The target is a serine/threonine protein kinase from a Polyangiaceae bacterium.

Target sequence, possibly a single domain: MNRLAFLLLAPLAILTGCTHDPAIATPDDFAELDGGDHHAYRATNASGVVVGVRSEKNDPKGNLDFWSQALANKLEKGGYKKVGSDLVTTSAGVQGRRLKYEIDKSGRTSEYWITIFVTAKDVVVVEAGGDSAFFDEKTEKQVDQAIKSLELG

Starting nanobody, numbered sequentially along its chain: QVQLQESGGGLVQAGGSLRLSCAASGRTDSIDFMAWFRQTPGKEREFVAAIFLSSGALLYADSVKGRLTISRGNAKNTVSLQMNVLKPDDTAVYYCAAIQLDDFGQTFYWGQGTQVTVSS

The predicted pose of the binder on its target:
């Protein structure tokens, strides 16, 4: 079980003192995991699809386009292939950019979604990933609902 | 190591124009982005414009769209910021940045900054 490796992608910066506790609602069929060093929240389903939330300081202060492009370029240098992009508005009215990727490792294709939200002080990302075979339409809807439930603390 | 040299700052009246330039030297083969940030006294350094060197993608802060234009300079690893219709709110120290992306995050290299002052 190495699906968690997809959510350990290095953050925008190595941060200390980032103290925000963003939260999402745990989707149906997902169970919350014990915390990781880099995520305020993680959960997984029985097929090993993981959803997680992490945050970093917005320093130097950038906007949504800047941080989204920086993350996109980093993922693409790492071999991730972009398969989609859209804007997402949370139920609290916060707009973010969702980037959808696939990566092939050892003959297996995995999905990776990263949704970026930028405030004056923070860059918050909601990550989701898993084997493409298990990241089906139902799972995508559950992940979408989790992303849209984000509260920025 | 990457070194950055800005030029082109100065004093200008509102509605005027300036062109800033920035040249990167040293280990420039790994630079992914070049960007301009600006800082007023007592505030955080903030994003103005960026160019992704391999694709040519251009990004702007909302407050500067249509007035400021980032472009490649004539020399390799050189960028320019054409600043038109300048407002007193554009008064700041403008910093050139070069950004290297790697597996562990982003490394920002900064110039020393060039002062832009827009008088009303």
């Amino acid at each position: 079980m190495n699906r968690l490796a997809f959510l350990l992608l290095a953050p925008l910066a190595i941060l200390t003192g980032c103290t925000h506790d963003p939260a999402i609602a745990t989707p149906d069929d997902f169970a919350e995991l014990d915390g990781g060093d880099h995520h305020a929240y993680r959960a997984t389903n029985a097929s090993g699809v993981v959803v997680g939330v992490r945050s970093e300081k917005n320093d130097p202060k950038g906007n949504l386009d800047f941080w989204s492009q920086a993350l996109a370029n980093k993922l693409e240098k790492g071999g991730y292939k972009k398969v989609g992009s859209d804007l997402v508005t949370t139920s609290a009215g916060v707009q973010g950019r969702r980037l959808k990727y696939e990566i092939d490792k050892s003959g297996r294709t995995s999905e990776y979604w990263i949704t970026i939200f930028v405030t004056a002080k923070d860059v918050v990302v909601v990550e989701a990933g898993g084997d493409s075979a298990f990241f089906d339409e139902k799972t995508e809807k559950q992940v979408d609902q989790a992303i849209k439930s984000l509260e920025l603390g | 190591q990457v070194q950055l040299q800005e030029s082109g700052g100065g004093l200008v009246q509102a509605g005027g124009s300036l062109r800033l330039s920035c040249a990167a030297s040293g280990r420039t083969d790994s630079i992914d982005f070049m960007a301009w940030f600006r800082q007023t006294p007592g505030k955080e350094r903030e994003f103005v414009a960026a160019i992704f060197l391999s694709s040519g993608a251009l990004l702007y802060a909302d407050s500067v769209k249509g007035r400021l234009t980032i472009s490649r300079g004539n020399a390799k690893n050189t960028v320019s910021l054409q600043m038109n219709v300048l407002k007193p709110d554009d008064t700041a120290v403008y910093y050139c940045a070069a950004i290297q992306l790697d597996d562990f995050g982003q490394t920002f290299y900064w110039g020393q900054g060039t002062q832009v002052t827009v008088s009303s």

All structures and outcomes here are computed predictions, and none has been measured.

## Design 1

What happens when the binder takes Asp102Gln and Gly105Val in CDR3?

Prediction: The pair is highly damaging. In the parent sequence both residues only graze target Lys74, with Gly105 also near target Ala10, yet the variant cannot be placed reliably. Such faint contacts do not explain the loss, and neither substitution can be blamed alone.

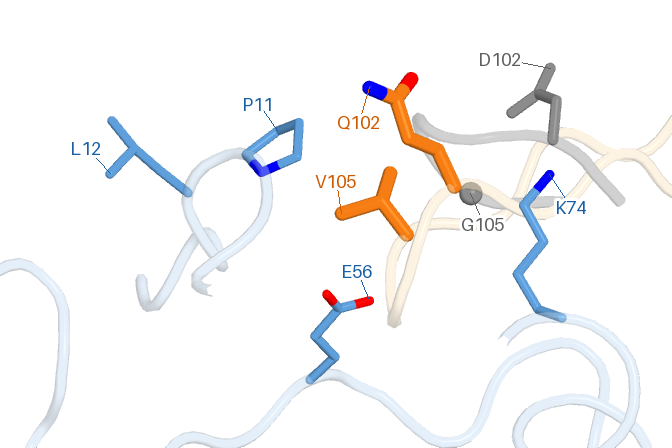
Asp102Gln and Gly105Val, with old side chains gray, new ones orange, and target Pro11, Leu12, Glu56 and Lys74 blue. In every panel, a dashed line is a polar contact in that particular model; the text follows the consensus of the predictions, so the two can differ.

## Design 2

How does the binder fare with Asp32Lys in CDR1 and Gly105Ser in CDR3?

Prediction: It scores far below the parent sequence and has no dependable pose. Binder Asp32 forms a salt bridge with target Lys77, so lysine probably turns attraction into repulsion, although the serine may contribute.

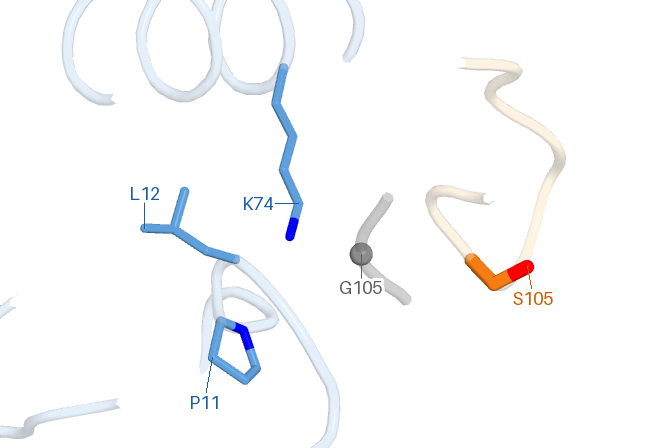
Gly105Ser in an overlay with target Pro11, Leu12 and Lys74.

## Design 3

What does Phe108Leu do in the binder's CDR3?

Prediction: It is advantageous and enters the parent sequence. Phenylalanine lies against target Pro60, Phe66 and Trp67, whereas the smaller leucine meets Asp59 and Pro60 in a shifted pose. Binder Asp32 and Glu44 gain salt bridges to target Lys74 and Lys61, respectively, while binder Phe47 loses its contacts with Lys61 and Asn63. The benefit may come from this repositioning as much as from leucine's own packing.

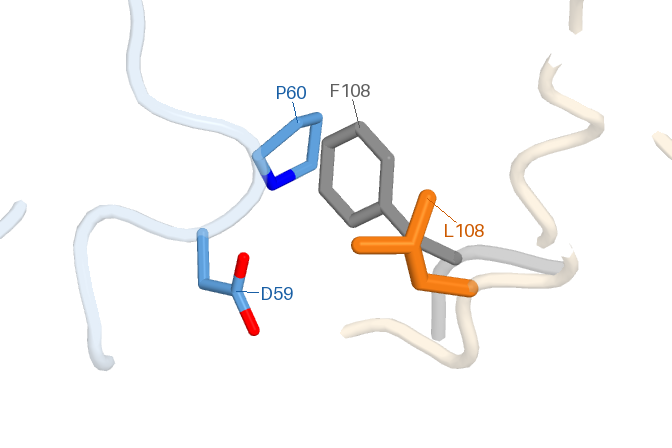
Phe108Leu in an overlay with target Asp59 and Pro60.

## Design 4

What follows from Asp103Pro in the binder's CDR3?

Prediction: The effect is strongly negative. The aspartate only brushes target Arg54, but with proline the binder's placement becomes uncertain. That contact explains little; proline may restrict the loop's backbone unfavorably.

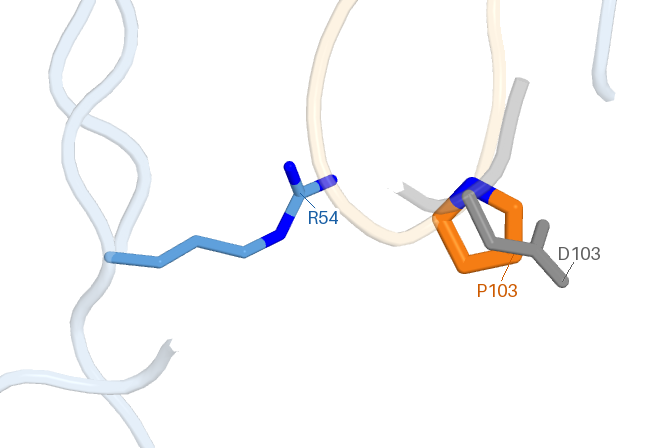
Asp103Pro with target Arg54.

## Design 5

How does the binder respond to Asp32Glu, which keeps the charge?

Prediction: The design ranks far lower. Binder Asp32 forms salt bridges to target Lys74 and Lys77, while glutamate yields no trustworthy complex. Since glutamate is one methylene longer, reach and geometry seem to matter as well as charge.

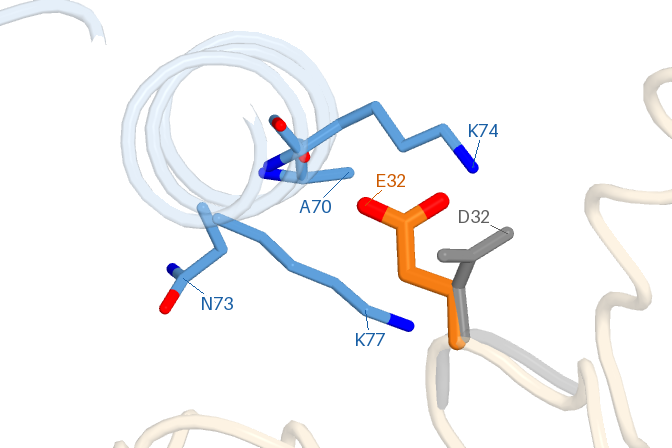
Asp32Glu in an overlay with target Ala70, Asn73, Lys74 and Lys77.

## Design 6

What is the effect of binder Gly105Leu on its own?

Prediction: It is severely damaging. Glycine makes only glancing contact with target Glu56, and the leucine variant finds no reliable pose. The loop may need glycine's small size or backbone freedom.

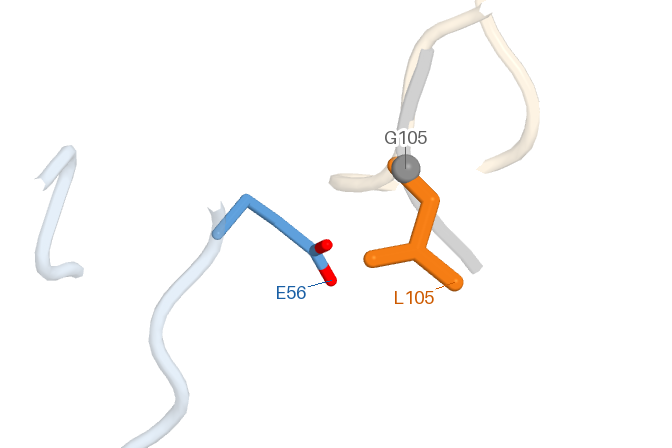
Gly105Leu in an overlay with target Glu56.

## Design 7

Where does Leu101Thr, in CDR3, leave the binder?

Prediction: It scores above the parent sequence and replaces it. Leucine rests on target Ala70 and Lys74, with a backbone hydrogen bond to Lys74. Threonine hydrogen-bonds to target Asn73, lies against Lys74 and Lys77, and bonds to Lys77 through its backbone.

As the pose shifts, binder Asp32 leaves Lys74 to settle against Asn73 and Lys77, and binder Glu44 loses its salt bridge. A small hydroxyl-bearing side chain plausibly suits this polar stretch of helix.

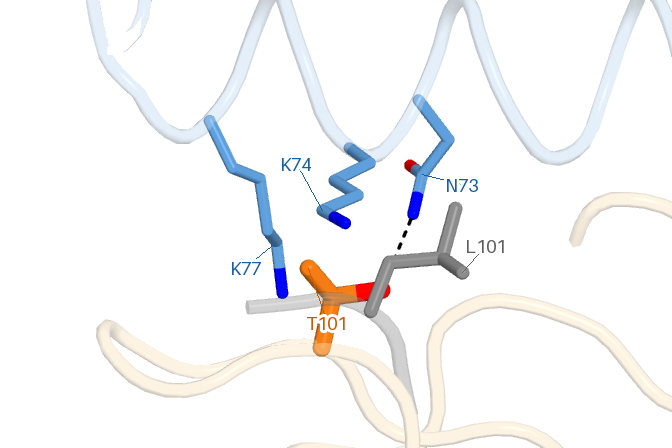
Leu101Thr in an overlay with target Asn73, Lys74 and Lys77.

## Design 8

How does Asp103Pro fare now that the binder carries Thr101?

Prediction: It ranks lower than the parent sequence. Neither aspartate nor proline keeps a steady contact with the target, so contacts offer no explanation. A penalty in both backgrounds suggests an effect on loop shape.

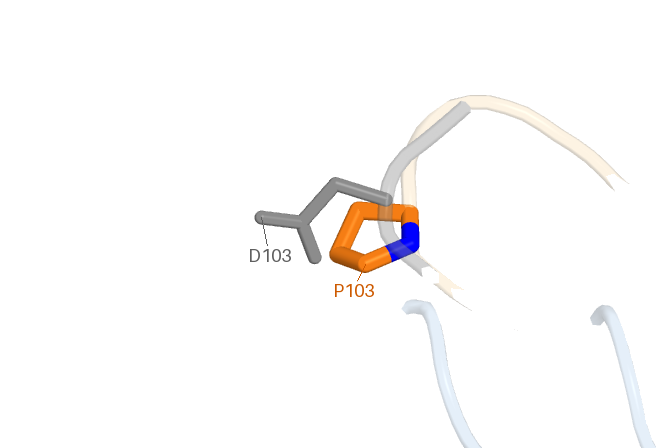
Asp103Pro, with no target residue close enough to draw.

## Design 9

What do Ser30Asn and Asp32Gln do together in the binder's CDR1?

Prediction: The design is far inferior by the score. Binder position 30 skims target Lys77 with either side chain. Gln32 keeps the hydrogen bond to target Asn73 and still touches Lys77, but being neutral it forms no salt bridge. The lost charge is a likely cause, though this pair does not isolate it.

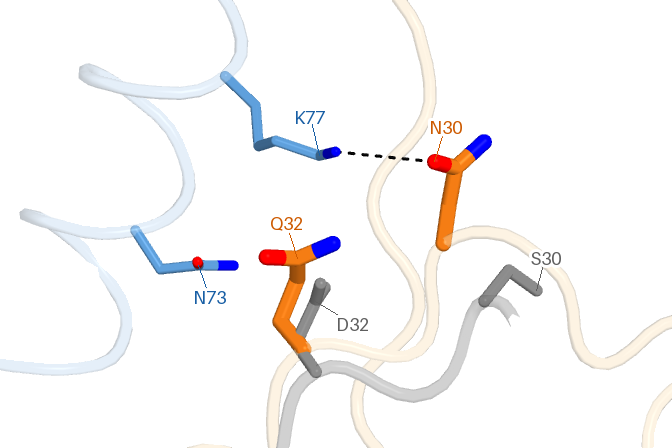
Ser30Asn and Asp32Gln with target Asn73 and Lys77.

## Design 10

What if the binder combines Asp32Tyr with Leu59His in CDR2?

Prediction: The effect is strongly negative, and no convincing complex emerges. Tyrosine removes the charge facing target Lys77, while histidine replaces a leucine nestled against target Asp65 and Gln69. Either change could be responsible.

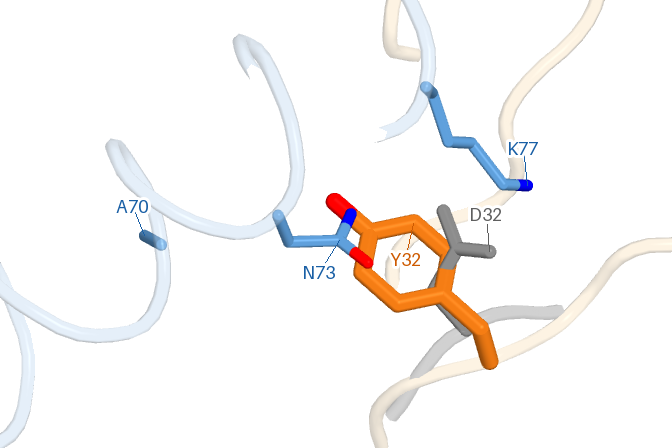
Asp32Tyr in an overlay with target Ala70, Asn73 and Lys77.

## Design 11

How do Ala57Leu in CDR2 and Gln106Ile in CDR3 affect the binder?

Prediction: The design ranks higher, and both substitutions join the parent sequence. Binder Leu57 reaches target Gln69, where alanine has no lasting contact. Binder Gln106 hydrogen-bonds to the backbone of target Ala70 and touches Lys74; isoleucine instead sits on Ala70 and Leu71 and forms a backbone-to-backbone hydrogen bond with target Leu4.

The pose shifts, costing binder Asp32 its hydrogen bond to Asn73 and binder Thr101 its packing against Lys77. Added nonpolar packing may outweigh these losses, but the credit cannot be divided between the substitutions.

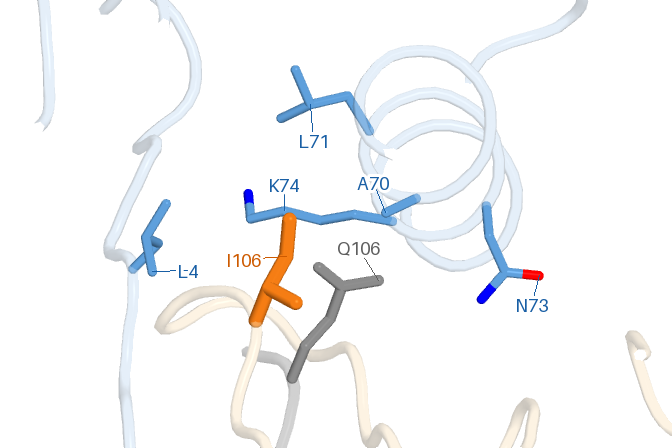
Gln106Ile with target Leu4, Ala70, Leu71, Asn73 and Lys74.

## Design 12

What comes of Phe33Asn in the binder's CDR1, together with Gly105Arg?

Prediction: The design scores far below the parent sequence. Binder Phe33 covers target Phe66 and Ala70, whereas asparagine hardly reaches Phe66. Binder Gly105 grazes target Leu4, Ala5 and Lys74, and arginine grazes only Lys74. Binder Thr101 also loses its hydrogen bond to target Asn73. Both reduced hydrophobic cover and the loss of glycine may count.

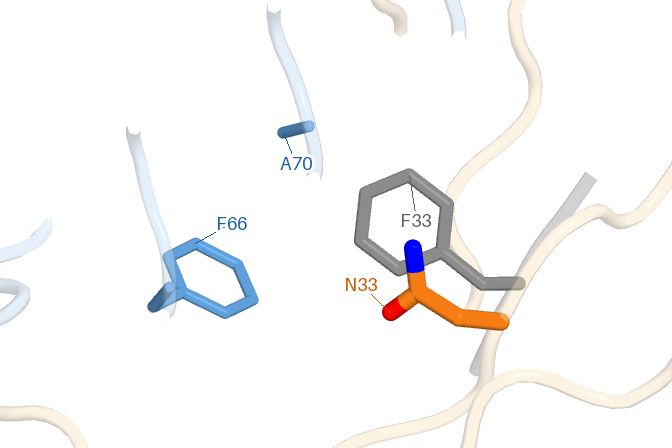
Phe33Asn with target Phe66 and Ala70.

## Design 13

How does a binder with Asp32Asn and Ile106Arg compare?

Prediction: It ranks far lower and cannot be positioned with confidence. Asparagine removes the charge paired with target Lys77, and arginine brings a long, charged side chain to where isoleucine meets target Ala70 and Leu71. Both are plausible mismatches.

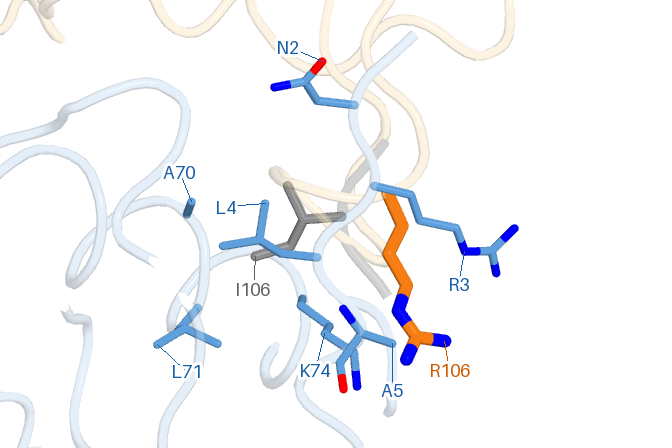
Ile106Arg in an overlay with target residues including Leu4, Ala70, Leu71 and Lys74.

## Design 14

What does Phe33Met alone do to the binder?

Prediction: It is inferior by the score. Methionine keeps phenylalanine's contact with target Phe66 but loses Ala70, and a regained hydrogen bond between binder Asp32 and target Asn73 does not compensate. The broad ring seems to span this patch better than a flexible chain.

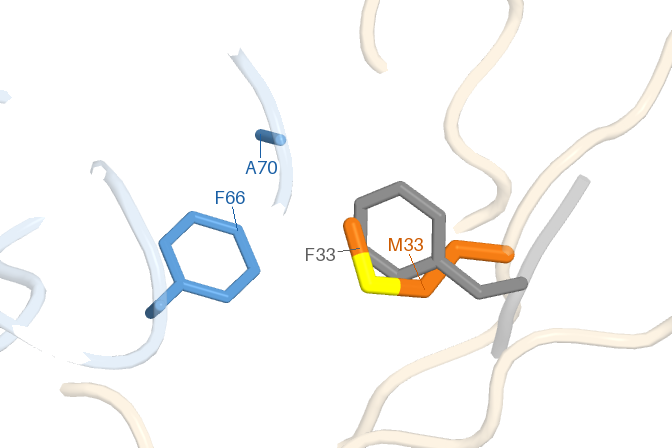
Phe33Met with target Phe66 and Ala70.

## Design 15

What happens with binder Asp32Asn by itself?

Prediction: The effect is negative. Asparagine stays against target Asn73 but loses both packing and the salt bridge with Lys77. Because the two side chains are similar in size, this points to the value of the charge.

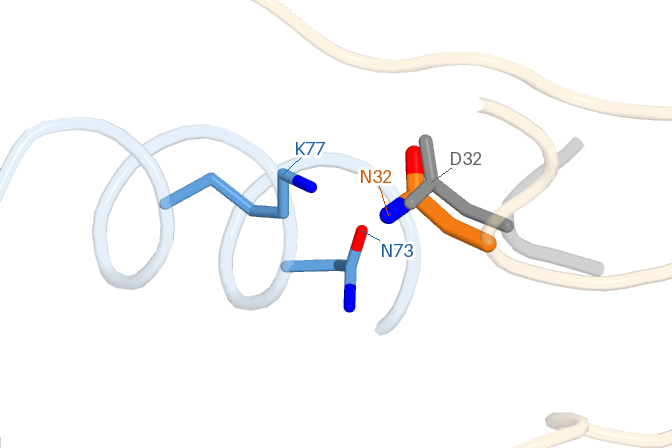
Asp32Asn with target Asn73 and Lys77.

## What the predictions favor

The best design is design 11, which carries Ala57Leu, Leu101Thr, Gln106Ile and Phe108Leu. It ranks far above the start, and its interface is predicted with confidence.

Its sequence: QVQLQESGGGLVQAGGSLRLSCAASGRTDSIDFMAWFRQTPGKEREFVAAIFLSSGLLLYADSVKGRLTISRGNAKNTVSLQMNVLKPDDTAVYYCAAIQTDDFGITLYWGQGTQVTVSS

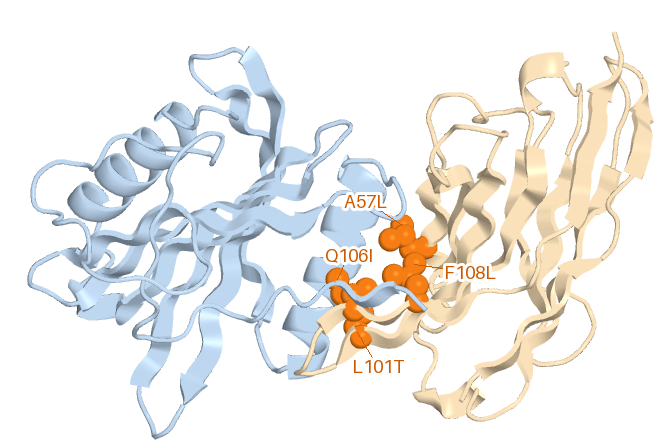
The final complex, with the target pale blue, the binder pale orange, and side chains that differ from the start as orange spheres.

Against the polar helix face formed by target Asn73, Lys74 and Lys77, the predictions favor short polar binder residues: aspartate at 32 for the salt bridge and threonine at 101 for hydrogen bonding.

Against target Phe66, Ala70 and Leu71, they favor hydrophobic cover, with an aromatic ring at binder position 33 and isoleucine at 106. That isoleucine's benefit is seen only together with binder Leu57, which joins Phe52 and Leu59 around target Gln69. At binder position 108, beside target Pro60, leucine is preferred to phenylalanine. Binder framework residues Phe37, Arg45, Phe47 and Trp110 also hold the target from Pro60 to Phe66, though no design tests them.

The predictions disfavor neutralizing, reversing or lengthening binder Asp32, replacing the ring of Phe33, and placing proline at 103. Every design that replaces binder Gly105 also scores far lower, so a loop residue with little target contact is not necessarily free to change.